User: This minibinder is designed against a ribbon-helix-helix CopG domain-containing protein from Candidatus Methanomassiliicoccus intestinalis.

Target: MYRVMLPAELVPKIDKIIHDEQYAGRNDFTVRLIRNYLDEKEERDKISKQYEMFEADKKRRLKESSLDNENEE

Starting design: MEILEHTPNRRVLRMKASGLIGFLVSILELVRREAPESRDAIEGMHNMIDEVLKEVPGADWALVTLEIMPDGRNARLDVVLLSEEEAAALN

Structure prediction before any mutation:
């Protein structure tokens, strides 16, 4: 479960968002906001995945280096 | 989107999980436009959206509750992601 506290004065305007989505669907401006948010999130996720892959590769190279040193001796 | 409850102080909504992010982003933009000084709310909405995005691929539905607190100044937005089985149990 996720929770946020909002100013109560916004509730009538949130009611309008609910109403518009029920009867008219989402307008182009809202679709653009969603797309921009998702594009930014996707870019952050790519960076995080690149970091994870970098750390995993670093661990593998350290293991291989240790094994190579033993074999060379 | 389905309205499960609409009383003066409480809204309960059920929507497809695929539609949840658009709803939350619309609320975030509303907060930025109408109450830009509410930094805790803006940051909270950002954090909620980022966390919800991690769960949306594994979920079918969302239950959204909006409740005006007794102080009349704050409203609590709750989001729960549900599987098809969990959503069916609510009916």
């Amino acid at each position: 479960m996720y929770r946020v506290m909002l100013p109560a004065e916004l509730v009538p305007k949130i009611d309008k968002i609910i109403h518009d989505e029920q009867y008219a669907g989402r307008n182009d401006f809202t679709v653009r906001l969603i797309r921009n948010y998702l594009d930014e999130k996707e870019e952050r996720d790519k960076i995080s995945k690149q970091y994870e892959m970098f750390e995993a590769d670093k661990k593998r190279r350290l293991k291989e280096s240790s094994l190579d040193n033993e074999n060379e001796e | 989107m389905e309205i499960l409850e609409h009383t003066p102080n409480r809204r309960v909504l059920r929507m497809k999980a695929s539609g949840l992010i658009g709803f939350l982003v619309s609320i975030l933009e509303l907060v930025r436009r109408e109450a830009p000084e509410s930094r805790d709310a803006i940051e909270g909405m950002h954090n909620m959206i980022d966390e919800v995005l991690k769960e949306v691929p594994g979920a079918d539905w969302a239950l959204v509750t909006l409740e005006i607190m007794p102080d009349g100044r704050n409203a609590r937005l709750d989001v729960v992601l549900l599987s098809e089985e969990e959503a069916a149990a609510l009916n």

How does it sit?

Expert: All structures and outcomes here are computed, not measured. The binder's fourth strand pairs with the target's N-terminal strand, with A75, L77 and V79 making backbone hydrogen bonds to target L6, V4 and Y2. Its first helix lies against target I14, I17, I18 and L33, while its second covers target Y2, V4 and Y37. Each round is compared with the parent sequence, the best design so far.

User: What does R11M/F23D/M48D/V79Y do?

Expert: Predicted binding is much weaker, and no reliable pose emerges. Binder R11 normally pairs with target D15, F23 covers target I17 and I18, and M48 rests on target Y2, R3 and V4. Aspartates probably suit those largely nonpolar patches poorly, though no single substitution can be blamed.

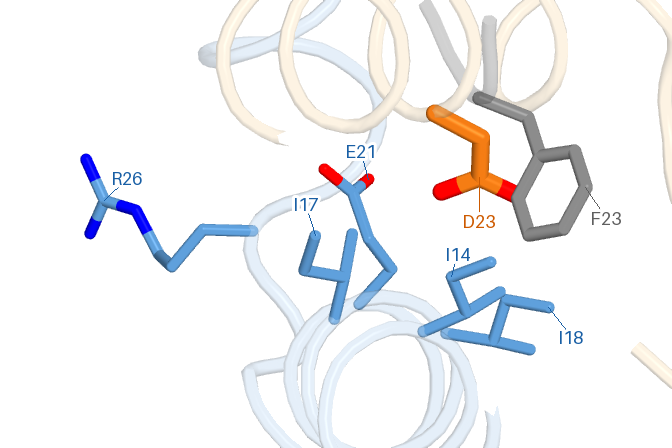
F23D near target I17, I18 and E21, with the old side chain gray, the new one orange and target residues blue. Only one of the repeated predictions is pictured each time, with dashes for its possible hydrogen bonds; only those that persist from model to model count as bonds in the text.

User: And A41E/D50Y/I68K/D78S?

Expert: The calculation disfavors it. Binder position 50 loses its hydrogen bond to target Y37 and salt bridge to R44, and position 78 loses its salt bridge to target R3. Binder E41 touches target V4 instead of L6, while K68 still meets target V11. The lost polar pairs may explain the decline.

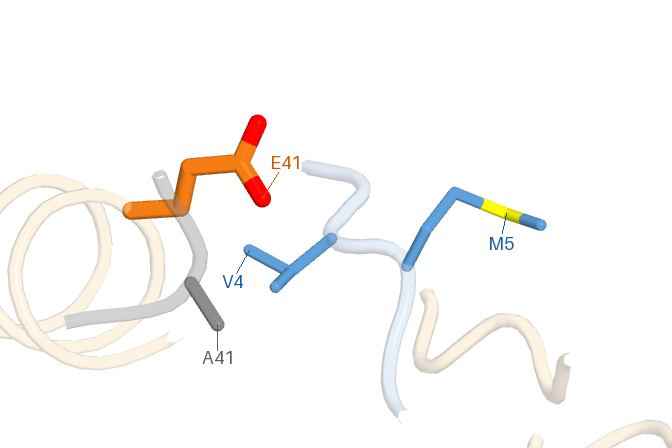
A41E near target V4 and M5, with the old binder laid onto the new pose.

User: What about R76Q, on the fourth strand?

Expert: It is predicted to be tolerated. Glutamine replaces a like-charge encounter with target R3 by a hydrogen bond and still lies against target M5. That brings no net gain, so the parent sequence stays.

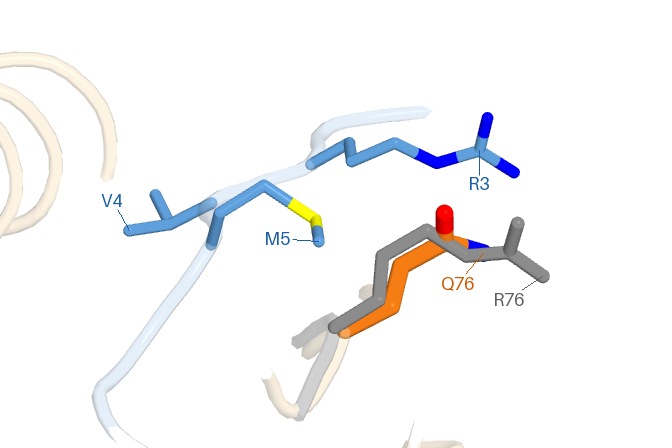
R76Q beside target R3, V4 and M5.

User: And R76H?

Expert: Predicted binding is again about the same. Histidine also hydrogen-bonds to target R3 and touches M5, suggesting that this position accepts varied polar side chains.

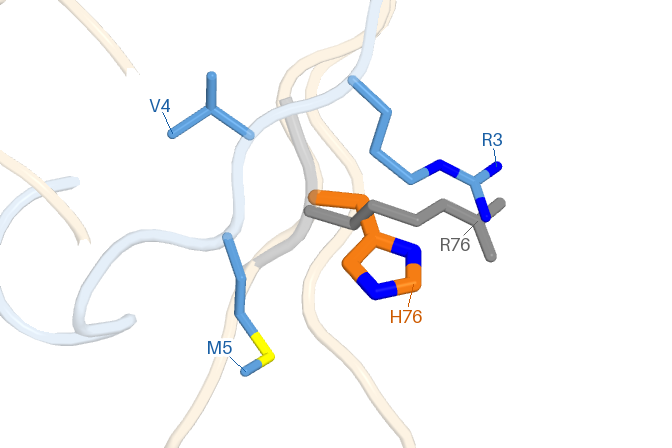
R76H with target R3, V4 and M5.

User: How does E51R fare, in the second helix?

Expert: The calculation is indifferent. Both side chains lie against target Y2, so charge seems to matter little here.

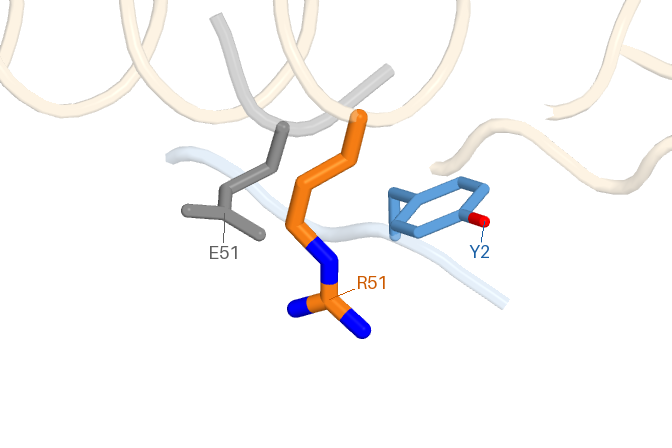
E51R next to target Y2.

User: What happens with F23K, in the first helix?

Expert: Predicted binding is stronger, and this becomes the parent sequence. Like phenylalanine, lysine covers target I17 and I18. It adds a salt bridge to target E21, a hydrogen bond to the I18 backbone, and packing and a backbone hydrogen bond with target Y23. A long nonpolar stem with a positive tip seems to suit this hydrophobic patch with an acidic edge.

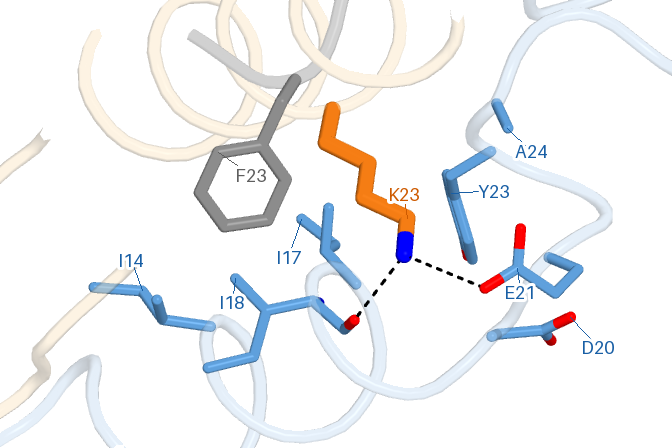
F23K among target I17, I18, E21 and Y23.

User: And S26G, one helical turn along?

Expert: It is predicted to be advantageous and is carried forward. Serine rests on target I17 and Y23, whereas glycine only grazes them. Elsewhere, binder R32 gains a salt bridge to target E40 and binder H46 reaches target R44, although K23 loses some contacts. Removing the side chain may let the helices settle differently.

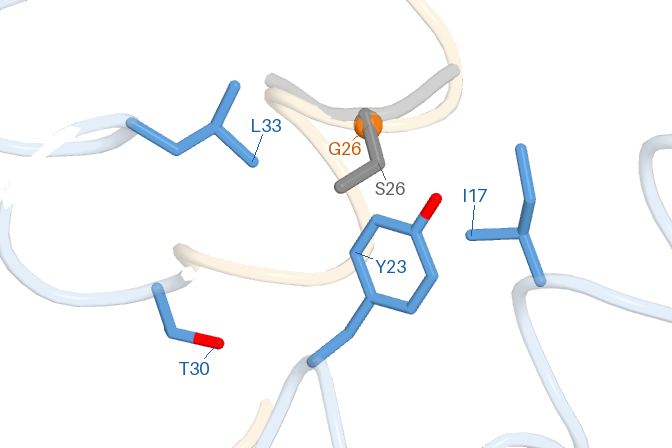
S26G facing target I17, Y23, T30 and L33.

User: What does K54P do?

Expert: Predicted binding is essentially unchanged, so it is not kept. Neither residue makes lasting target contact from this spot in the second helix, though nearby binder E55 loses its hydrogen bond to target Y2.

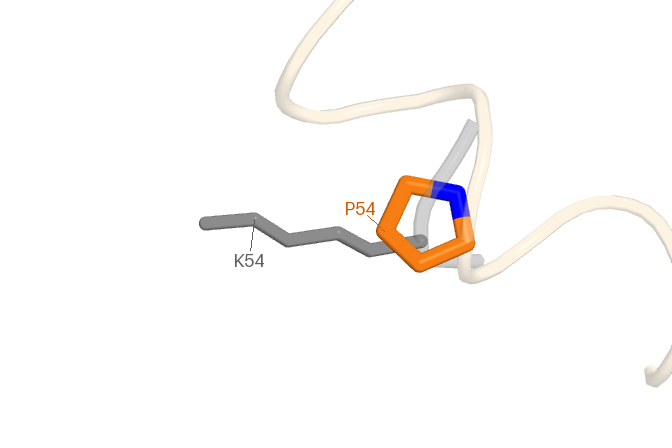
K54P, with no target residue close enough to draw.

User: How about V25A/V52Y/N74D/R76E?

Expert: The calculation strongly disfavors it. Alanine gives up binder V25's packing on target L33 and Y37, while binder Y52 and D74 only brush target Y2 and M5, their predecessors' partners. Binder E76 gains a salt bridge to target R3, but the lost packing probably outweighs it.

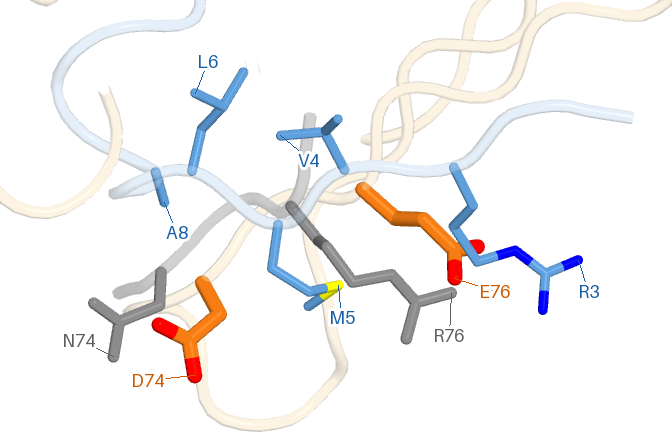
R76E and N74D along target R3, V4, M5, L6 and A8.

User: And I49K, in the second helix?

Expert: It is predicted to be severely damaging. Isoleucine lies against target Y37, whereas lysine finds no stable partner. Binder V25 also comes away from target L33 and Y37, suggesting that I49 supports a larger hydrophobic cluster that accommodates charge badly.

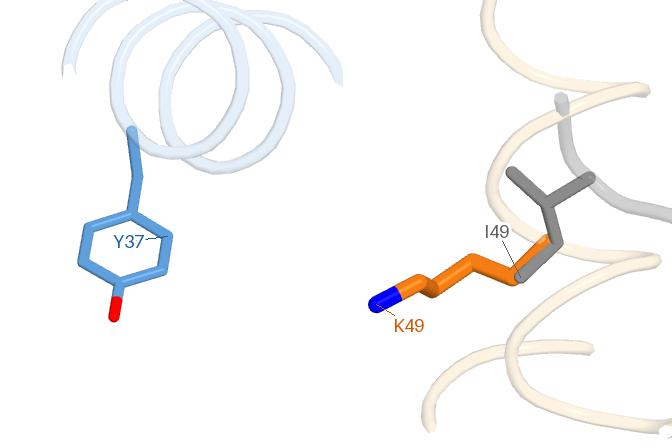
I49K beside target Y37.

User: What about E34D, in the first helix?

Expert: It is predicted to be tolerated, without a gain. The shorter acid no longer packs against target K13 but keeps the salt bridge to it.

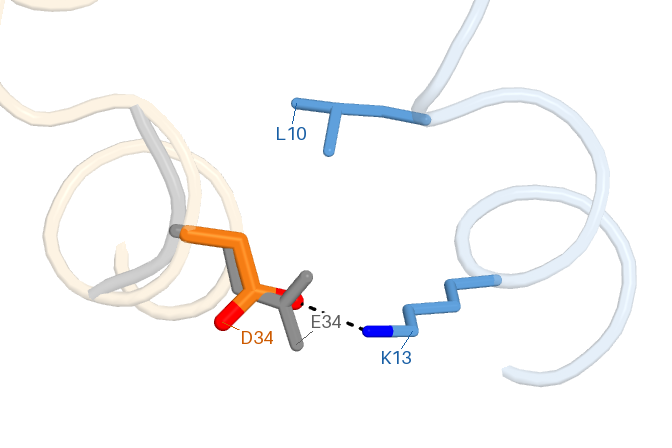
E34D near target L10 and K13.

User: And G22D/V52M/M69Q/V79I?

Expert: Predicted binding is far weaker. The substitutions at binder positions 52, 69 and 79 preserve their contacts with target Y2 and M5. Aspartate at 22, however, presses on target I34 where glycine scarcely touches, and binder I21 loses that partner. A charge in this tight spot is a plausible cause, but it is not tested alone.

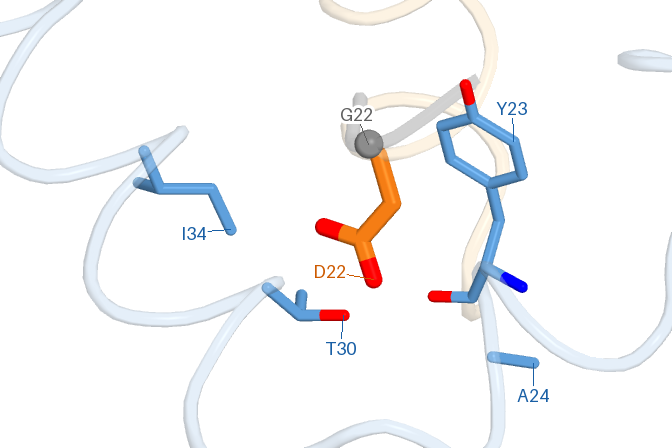
G22D amid target Y23, A24, T30 and I34.

User: What does L28Y/E51P/P57D/D78E give?

Expert: The calculation favors it, and all four substitutions enter the parent sequence. Binder Y28 retains leucine's packing on target Y37 and adds a hydrogen bond to target E40. Binder E78 keeps the salt bridge to target R3, P51 still touches target Y2, and position 57 stays clear of the target. The new hydrogen bond may help, but the credit belongs to the set.

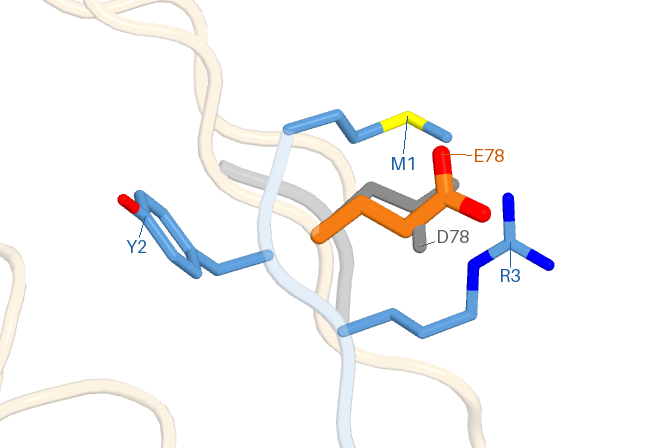
D78E alongside target M1, Y2 and R3.

User: How does E34Q compare?

Expert: Predicted binding hardly moves, and glutamate stays. Glutamine trades the salt bridge with target K13 for a hydrogen bond and loses contact with target L10. A neutral polar partner apparently suffices.

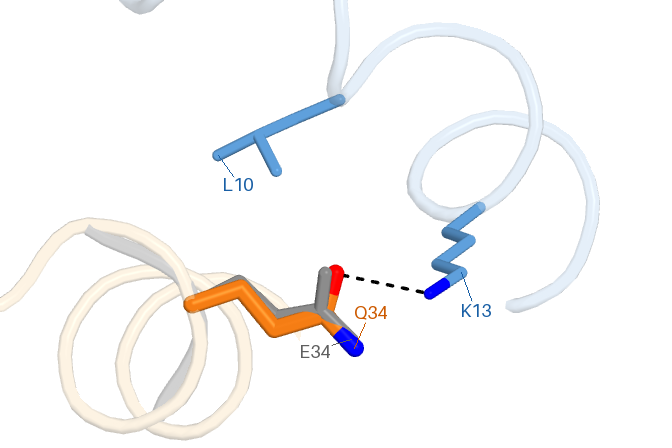
E34Q with target L10 and K13.

User: And L77G, in the paired strand?

Expert: It is predicted to be tolerated, though not adopted. Leucine's packing on target V4 and L6 disappears, but the backbone hydrogen bond to V4 survives. Binder M45 now touches target V4, perhaps compensating.

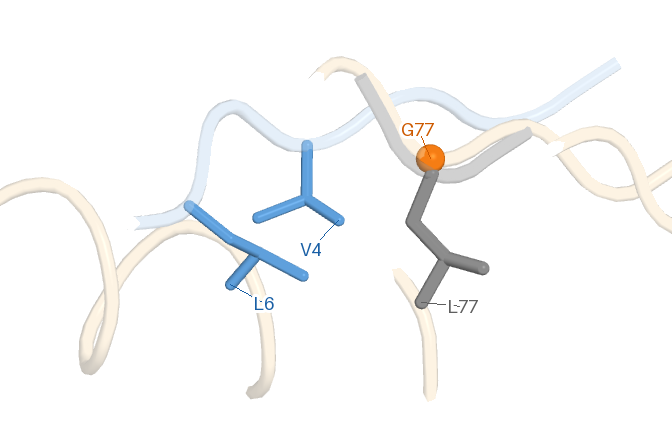
L77G opposite target V4 and L6.

User: What about G19L/G22M/A41Y/P51I?

Expert: The set is predicted to be highly damaging. Where small residues made only glancing contact, binder L19 meets target A24, M22 meets target Y23, A24, T30 and I34, and Y41 meets target M5, L6 and P7. Binder I51 still touches target Y2. Yet binder K23 loses its salt bridge to target E21, and V52 leaves target Y2, so the added bulk may dislodge existing contacts.

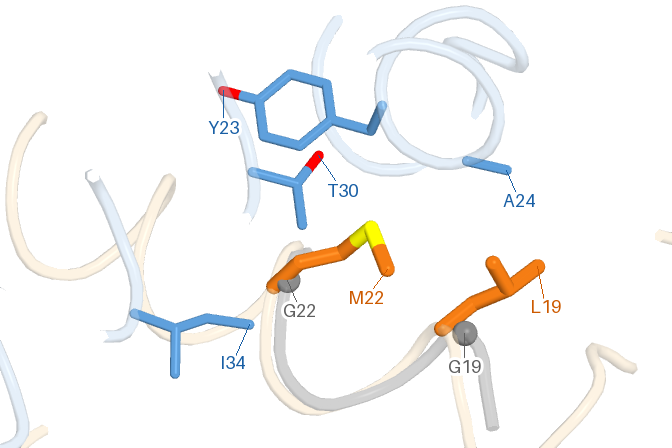
G22M and G19L near target Y23, A24, T30 and I34.

User: And I49K on the current parent sequence?

Expert: Predicted binding is once more much weaker. Lysine abandons target Y37 and only skims L38, while binder V25 loses target L33 and binder K23 loses its salt bridge. The same result in both backgrounds supports a need for hydrophobic packing here.

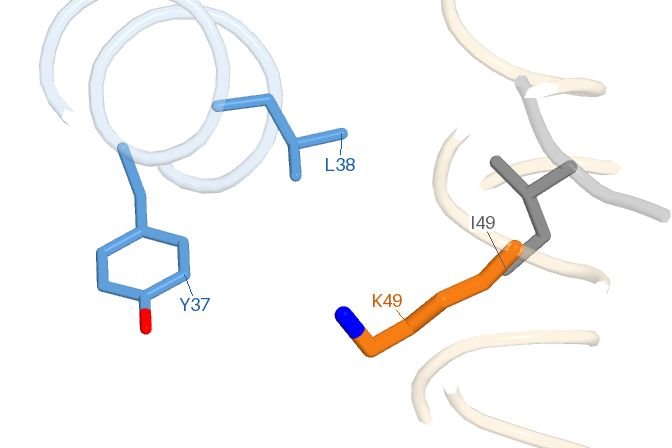
I49K near target Y37 and L38.

User: Which design comes out best, and what does this target want?

Expert: The best carries F23K/S26G/L28Y/E51P/P57D/D78E. Its predicted binding is much stronger than the starting design's, and its interface is confidently modelled.

Final design: MEILEHTPNRRVLRMKASGLIGKLVGIYELVRREAPESRDAIEGMHNMIDPVLKEVDGADWALVTLEIMPDGRNARLEVVLLSEEEAAALN

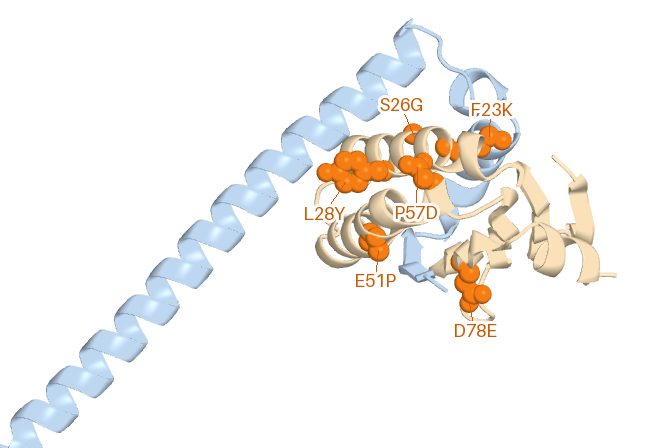
The whole final complex, with the target pale blue, the binder pale orange and side chains that differ from the start as orange spheres.

The predictions favor a strand that pairs with the target's backbone through binder positions 75, 77 and 79, flanked by hydrophobic helix faces. Binder I49 against target Y37 is the clearest requirement, with V25, M48 and V52 supplying further nonpolar packing.

At the edges, they favor lysine at binder position 23, reaching across target I18 to E21, with glycine nearby at 26. The best design also has Y28 bonding to target E40, and acids at 50 and 78 facing target R44 and R3, although these are never tested singly. Binder position 34 accepts an acid or amide toward target K13, and 51, 54 and 76 allow some variety.

The calculation argues against lysine at binder position 49. Less certainly, since the evidence comes from combined substitutions, it disfavors aspartate at 23 or 48, shrinking V25, and replacing the glycines at 19 and 22 with larger residues.